Designing a nanobody against human SH3 domain-binding glutamic acid-rich-like protein 3

The target is human SH3 domain-binding glutamic acid-rich-like protein 3: SGLRVYSTSVTGSREIKSQQSEVTRILDGKRIQYQLVDISQDNALRDEMRALAGNPKATPPQIVNGDQYCGDYELFVEAVEQNTLQEFLKLA

The starting nanobody, numbered sequentially along its chain, is the first template: QLQLVESGGGLVQAGGSMRLSCAASGTSDLLYSGWHRQAPGKQRELVAKIMRRRIRYDDSVKGRFTISRDNTKNTVYLQMNSLKVEDTAVYYCAAYVLLGTLERYWGQGTQVTVSS

Co-folded model of the target and the binder:
């Protein structure tokens, strides 16, 4: 229950929309539970996402587990390809 | 149906250079792509991978090989400089496409032979 996916419900970027949809679709298909955090609701959530990612320019999707940064879309897809998603998501 | 066609391989002397190309047809939306190689009697190994925001190289080729992409031609290149005999292998292009599921496609391979 510490797994969170930072997303935005308000964006003009087709890239962000597609990427965050693909992350949630894959997690749903594998029946992995997560909380979806919509950063469009509060600047504090965006700042939190960027602080956890260690990147002041980070954009959704960003994946975290508790206090631990897991990665962005690129690293997520790489973990799926390598069949290392459990390790990537820090699920033990 | 994504098809990947490698070209540019052949015979080259040690210390020389060669550029491999991998042209993709059938779709324009590659997620990421890369090059693997397989020497006789060995398993296929990653050489280089190019993603939207990251590039990864095997340690044995860092500083000598450069991967790049030309999206207008839907083509990925591997520039190989300072070639060594141990770089001799069949080089395979690989691409990943997200079509409902993450799918990996391989080219048929191109032979690179480095002579001393």
């Amino acid at each position: 229950s510490g797994l969170r996916v930072y997303s935005t419900s308000v964006t003009g970027s087709r890239e962000i929309k597609s990427q965050q949809s693909e992350v949630t679709r894959i997690l749903d298909g594998k029946r992995i539970q997560y909380q979806l955090v919509d950063i469009s609701q509060d600047n504090a959530l965006r700042d939190e996402m960027r602080a956890l990612a260690g990147n002041p320019k980070a954009t959704p999707p960003q994946i975290v587990n508790g206090d631990q940064y897991c990665g962005d879309y690129e690293l997520f897809v790489e973990a799926v390809e390598q069949n290392t998603l459990q390790e990537f998501l820090k699920l033990a | 149906q994504l098809q990947l066609v490698e070209s540019g391989g052949g015979l080259v002397q040690a210390g020389g250079s060669m550029r491999l190309s991998c042209a993709a047809s059938g779709t324009s939306d590659l997620l990421y792509s890369g090059w693997h190689r397989q020497a006789p009697g060995k398993q296929r190994e990653l050489v280089a991978k190019i993603m939207r925001r990251r590039i990864r190289y095997d340690d044995s080729v860092k500083g000598r090989f450069t991967i790049s992409r030309d999206n207008t031609k839907n083509t990925v290149y591997l520039q190989m400089n300072s070639l060594k005999v141990e770089d001799t292998a069949v080089y395979y292009c690989a691409a990943y496409v997200l079509l409902g599921t993450l799918e990996r496609y391989w080219g048929q391979g191109t032979q690179v032979t480095v002579s001393s």

All structures and binding outcomes here come from computer prediction, and none from experiment.

What does Y32A+Y96N+L98R do? In the binder, Y32 of CDR1 and Y96 of CDR3 hydrogen-bond to the target's E81, with Y96 also resting against it. L98, in CDR3, lies against the target's E22.

Prediction: The variant is predicted to bind worse, so the template stays. It cannot be placed reliably on the target, leaving no new contacts to interpret. Removing both aromatic rings may cost packing surface, but no single change can be blamed.

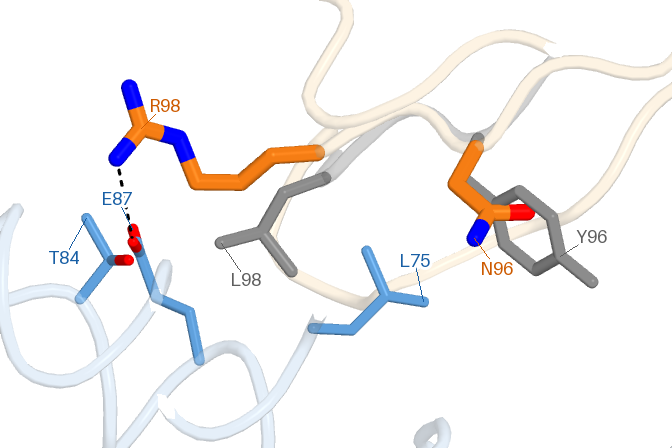
L98R and Y96N near target L75, T84 and E87, with the template overlaid on the variant's pose; old side chains are gray, new ones orange and target residues blue. Dashes in these pictures mark polar contacts in a single prediction; the text goes by what most predictions agree on, which may be fewer bonds.

How does L31V+R52S+L98R fare? Besides replacing the same CDR3 leucine, it shortens CDR1's L31, which touches target Y73, and removes CDR2's R52, which forms a salt bridge with target E15 and a backbone hydrogen bond to target E74.

Prediction: Predicted binding is essentially unchanged, and the template is kept. The nanobody sits differently, with S52 hydrogen-bonding to target E78, V31 grazing that residue and R98 pairing with target E87. The new contacts may roughly offset the old.

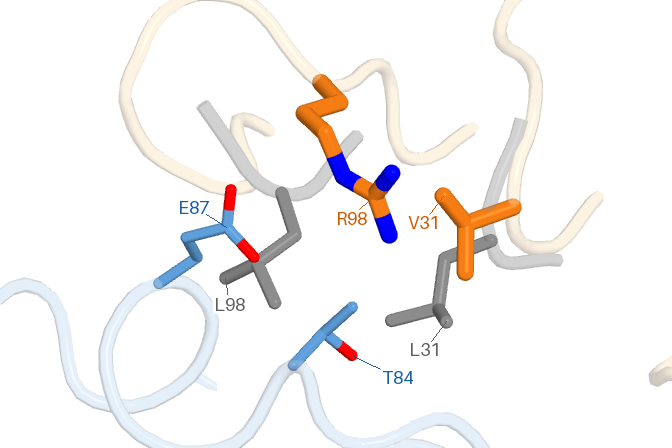
L98R and L31V with target T84 and E87, the template overlaid on the variant's pose.

What about M51Y+R54N+R56Y, all in CDR2? M51 rests on target E74. R54 forms salt bridges with target D72 and E74 while leaning on L75, and R56 pairs with target E78.

Prediction: Predicted binding is weaker, and the changes are dropped. No dependable arrangement emerges. Losing positive charge opposite an acidic patch is a plausible cause, although the bulky tyrosines could also contribute.

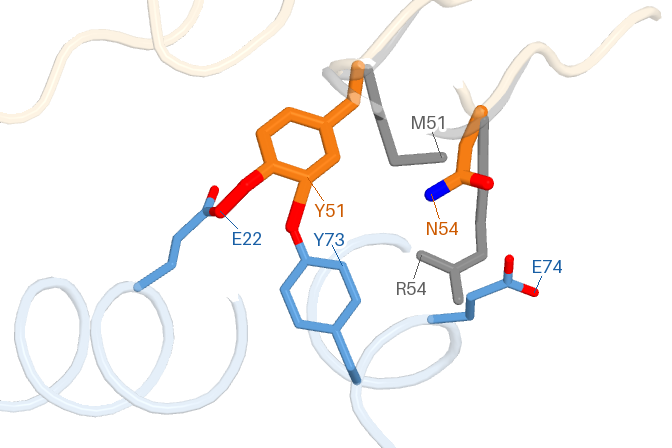
M51Y and R54N with target E22, Y73 and E74, the template overlaid on the variant's pose.

What follows from R53F+Y96H+L98N? CDR2's R53 hydrogen-bonds through its backbone to target E74, while Y96 and L98 meet the target's E81 and E22, respectively.

Prediction: This variant underperforms in silico and is set aside. Its position on the target is uncertain, so contacts cannot explain the result.

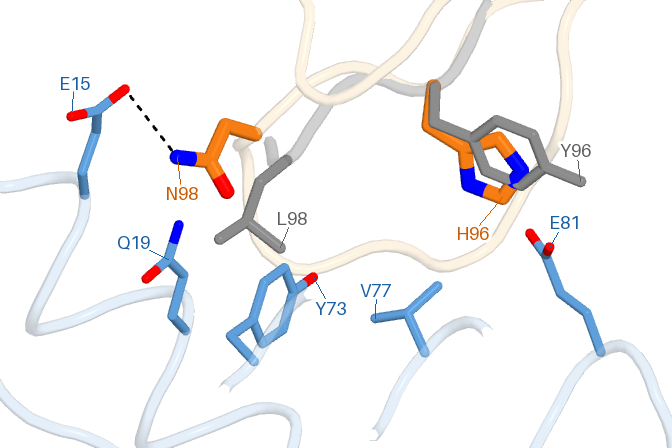
L98N and Y96H with target E15, Q19, Y73, V77 and E81, the template overlaid on the variant's pose.

How does Y32L+Y96F+T101G compare? Both tyrosines give up the hydroxyl groups that can hydrogen-bond to target E81. T101, in CDR3, only brushes target R25.

Prediction: It is predicted to bind far better and becomes the template. L32 lies against target E78 and E81, F96 covers target V77, V80 and E81, and G101 grazes target E22. Elsewhere, the binder's K49 gains a hydrogen bond to target Q82, and its L102 reaches target E22 and I26. The valines and glutamate side-chain carbons of this helix probably suit nonpolar partners, and exposed hydrogen bonds are often worth little because water competes for them. Glycine may also help the loop settle, but the contributions cannot be separated.

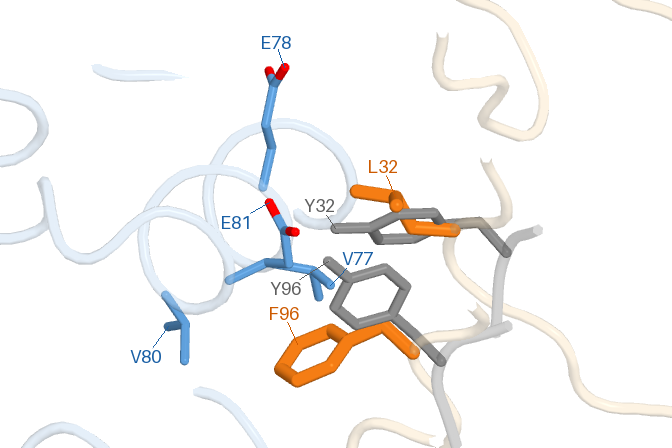
Y96F and Y32L with target V77, E78, V80 and E81.

What does L31Y do alone? In the new template, this CDR1 leucine sits against target V77.

Prediction: Predicted binding is reduced, so leucine stays. The tyrosine touches target Y73, E74 and V77 and hydrogen-bonds to the E74 backbone. However, the binder's K49 loses target Q82, and its L98 and L102 leave target E22, with L98 moving to Y73 and V77. The larger ring seems to make its contacts at the expense of others.

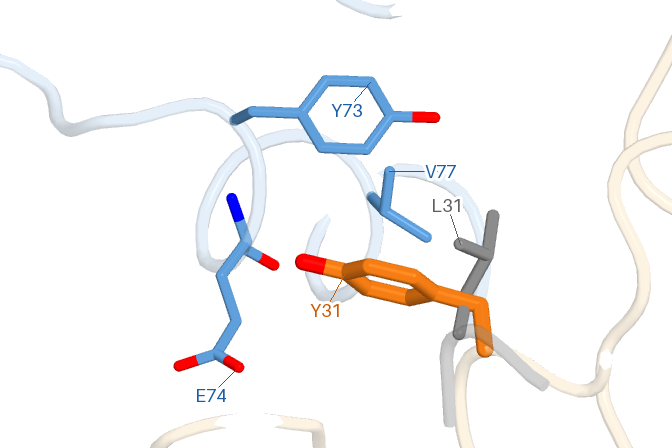
L31Y with target Y73, E74 and V77.

What happens with R52P+R53K+R104E? R52 and R53 form salt bridges with target E15 and D72, respectively, and both backbones hydrogen-bond to target E74. CDR3's R104 holds target E81 through a salt bridge, packing and a hydrogen bond to its backbone.

Prediction: The variant is predicted to bind about as well, and the template stands. P52 rests on target E74 without arginine's polar contacts, K53 preserves those of R53 while also touching E74, and R54 gains a backbone hydrogen bond there. E104 puts a negative charge beside target E81, so a gain in CDR2 may be masking repulsion.

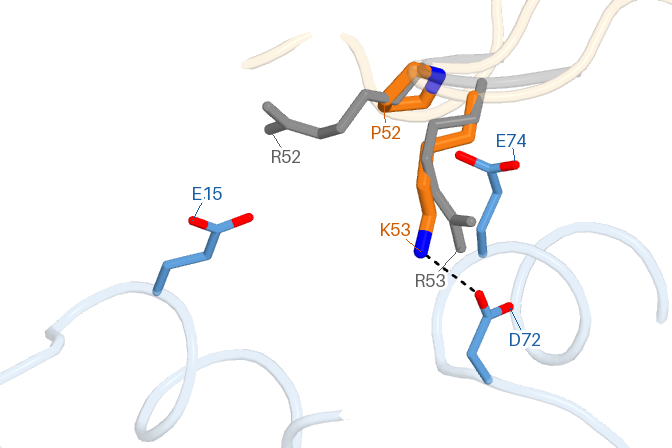
R53K and R52P with target E15, D72 and E74.

Where does R56I+L102P+R104T lead? R56 pairs with target E78, CDR3's L102 touches target E22 and I26, and R104 engages target E81.

Prediction: Predicted binding is probably weaker, and the variant is not adopted. I56 scarcely reaches target E78, P102 sits on target V80, and T104 finds no lasting partner. The binder's R54 picks up target E78, but its K49 and R53 lose their links to target Q82 and D72. Removing arginines from this acidic surface may cost more than the rearrangement recovers.

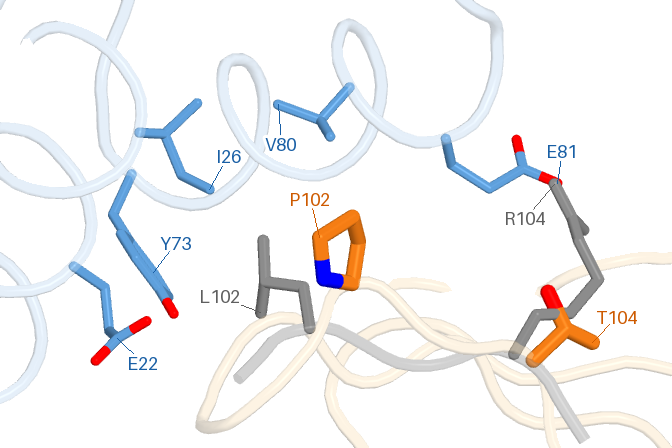
L102P and R104T with target E22, I26, Y73, V80 and E81.

What is the effect of L98F, which puts an aromatic ring where the CDR3 leucine meets target E22?

Prediction: The variant is predicted to bind slightly more tightly and becomes the template. F98 keeps target E22 and extends to I26, while the binder's L102 lets go of E22. The ring probably covers this helix a little more fully.

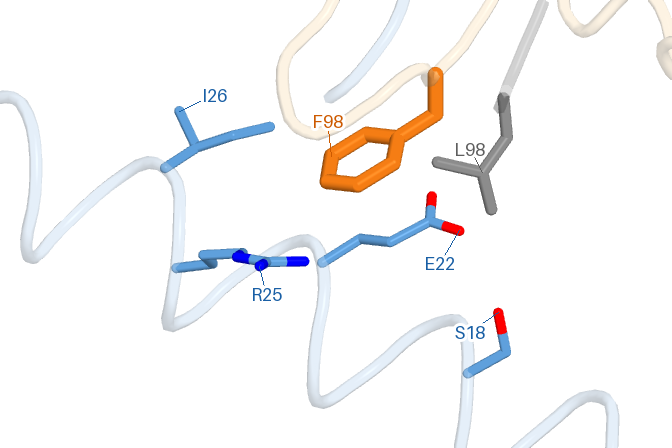
L98F with target S18, E22, R25 and I26.

How does R53K+R56I+F98L perform? R53 contacts target D72 and E74, R56 pairs with target E78, and F98 lies on target E22 and I26.

Prediction: It underperforms by a wide margin in silico, has no trustworthy placement and is discarded. Lysine 53 is tolerated in an earlier combination and leucine 98 is only slightly behind phenylalanine, so suspicion falls on R56I, though this variant does not isolate it.

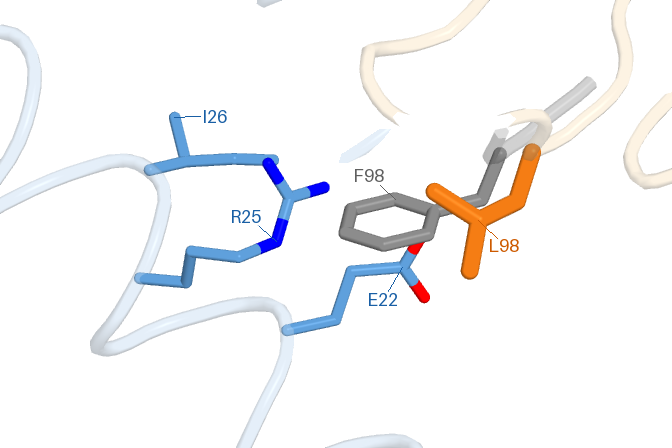
F98L with target E22, R25 and I26.

What about R56H by itself? Histidine replaces the CDR2 arginine that forms a salt bridge with target E78.

Prediction: Predicted binding is far weaker, so arginine remains. The complex cannot be modelled with confidence. Histidine is shorter and mostly uncharged at neutral pH, and likely cannot maintain the salt bridge.

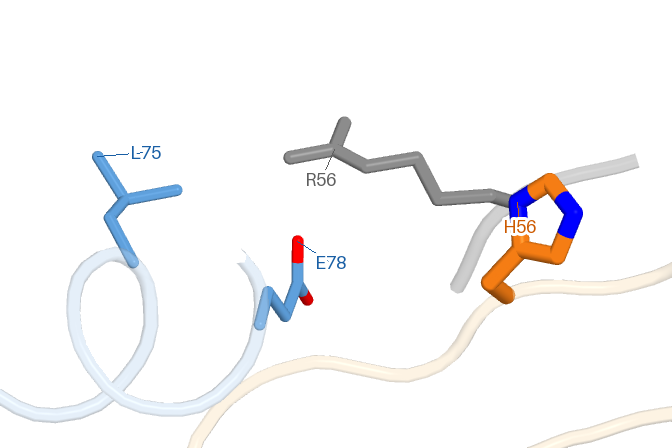
R56H with target L75 and E78.

What comes of D29R+R52P+R53K? CDR1's D29 has no consistent target partner. R52 and R53 still pair with target E15 and D72, their backbones bonding to target E74.

Prediction: Predicted binding is improved, and this becomes the template. R29 only skims target S18. P52 and K53 rest against target E74, K53 retains the salt bridge and backbone bond, and R54 again adds a backbone hydrogen bond to E74. Proline may steady the loop, while replacing aspartate with arginine may suit the acidic surface from a distance. The same CDR2 pair is neutral alongside R104E on an earlier template, so the credit cannot be assigned to one change.

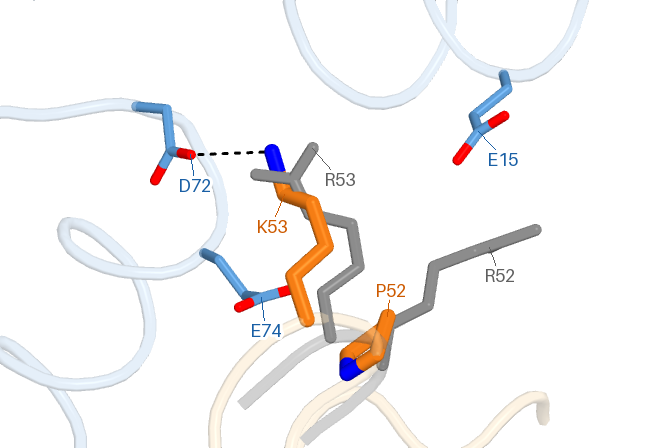
R53K and R52P with target E15, D72 and E74.

How does R56I alone affect this template? A branched, nonpolar side chain replaces the arginine paired with target E78.

Prediction: The variant is predicted to bind far worse and is rejected. No reliable binding mode is found. Together with R56H, this suggests that position 56 needs reach and positive charge. The milder result of R56I+L102P+R104T may reflect the binder's R54 taking over target E78 there.

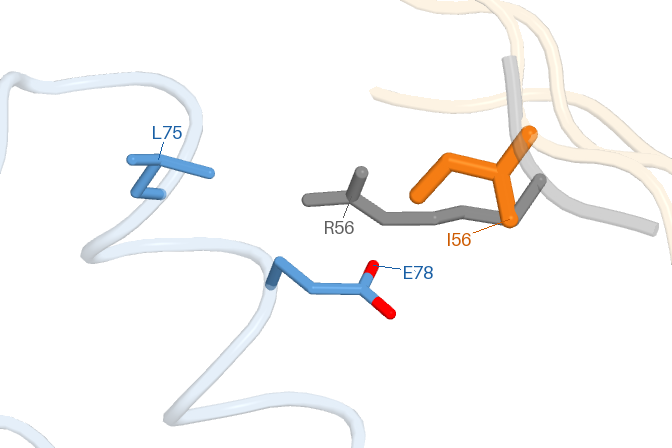
R56I with target L75 and E78.

What does L102P do on its own? This CDR3 leucine now nestles against target I26 and V80.

Prediction: Predicted binding is about the same, and leucine is retained. Proline touches the same target residues. The binder's R29 gains a hydrogen bond to target Y73 and its G100 backbone bonds to target R25, while its L32 loses target E78. Either nonpolar residue appears able to fill this spot.

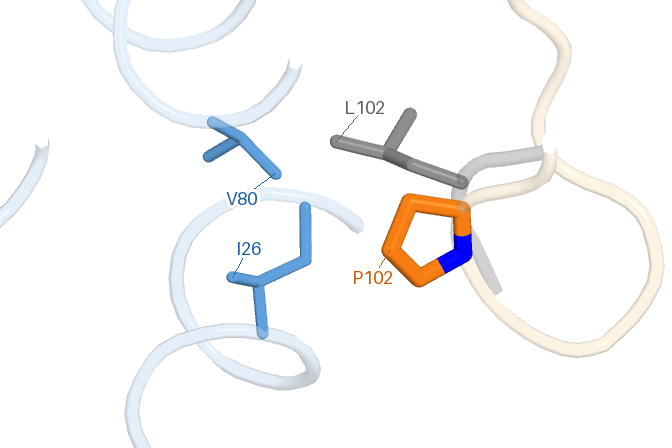
L102P with target I26 and V80.

The best design carries D29R+Y32L+R52P+R53K+Y96F+L98F+T101G and is predicted to bind far better than the starting nanobody, with moderate confidence in its modelled interface. Its sequence is: QLQLVESGGGLVQAGGSMRLSCAASGTSRLLLSGWHRQAPGKQRELVAKIMPKRIRYDDSVKGRFTISRDNTKNTVYLQMNSLKVEDTAVYYCAAFVFLGGLERYWGQGTQVTVSS

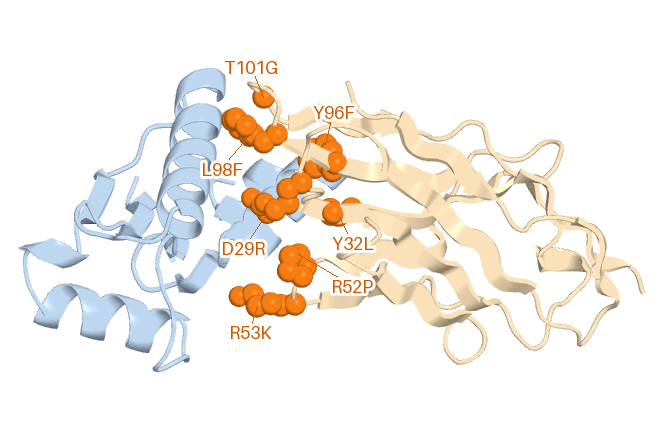
The final complex, with the target pale blue, the binder pale orange and side chains that differ from the start as orange spheres.

Against this target, the predictions favor long, positively charged side chains facing its acidic D72, E74, E78 and E81. The binder's R56 has the clearest support, accompanied by K49, K53, R54 and R104, while M51 and P52 rest on target E74. They also favor nonpolar packing along the target's helices: binder L31, L32 and F96 over the stretch from V77 to E81, F98 against target E22, R25 and I26, and leucine or proline at 102 against target I26 and V80. They argue against histidine or isoleucine at binder position 56, tyrosine at 31, and combinations that strip arginines from 54 and 56 or put polar residues at both 96 and 98.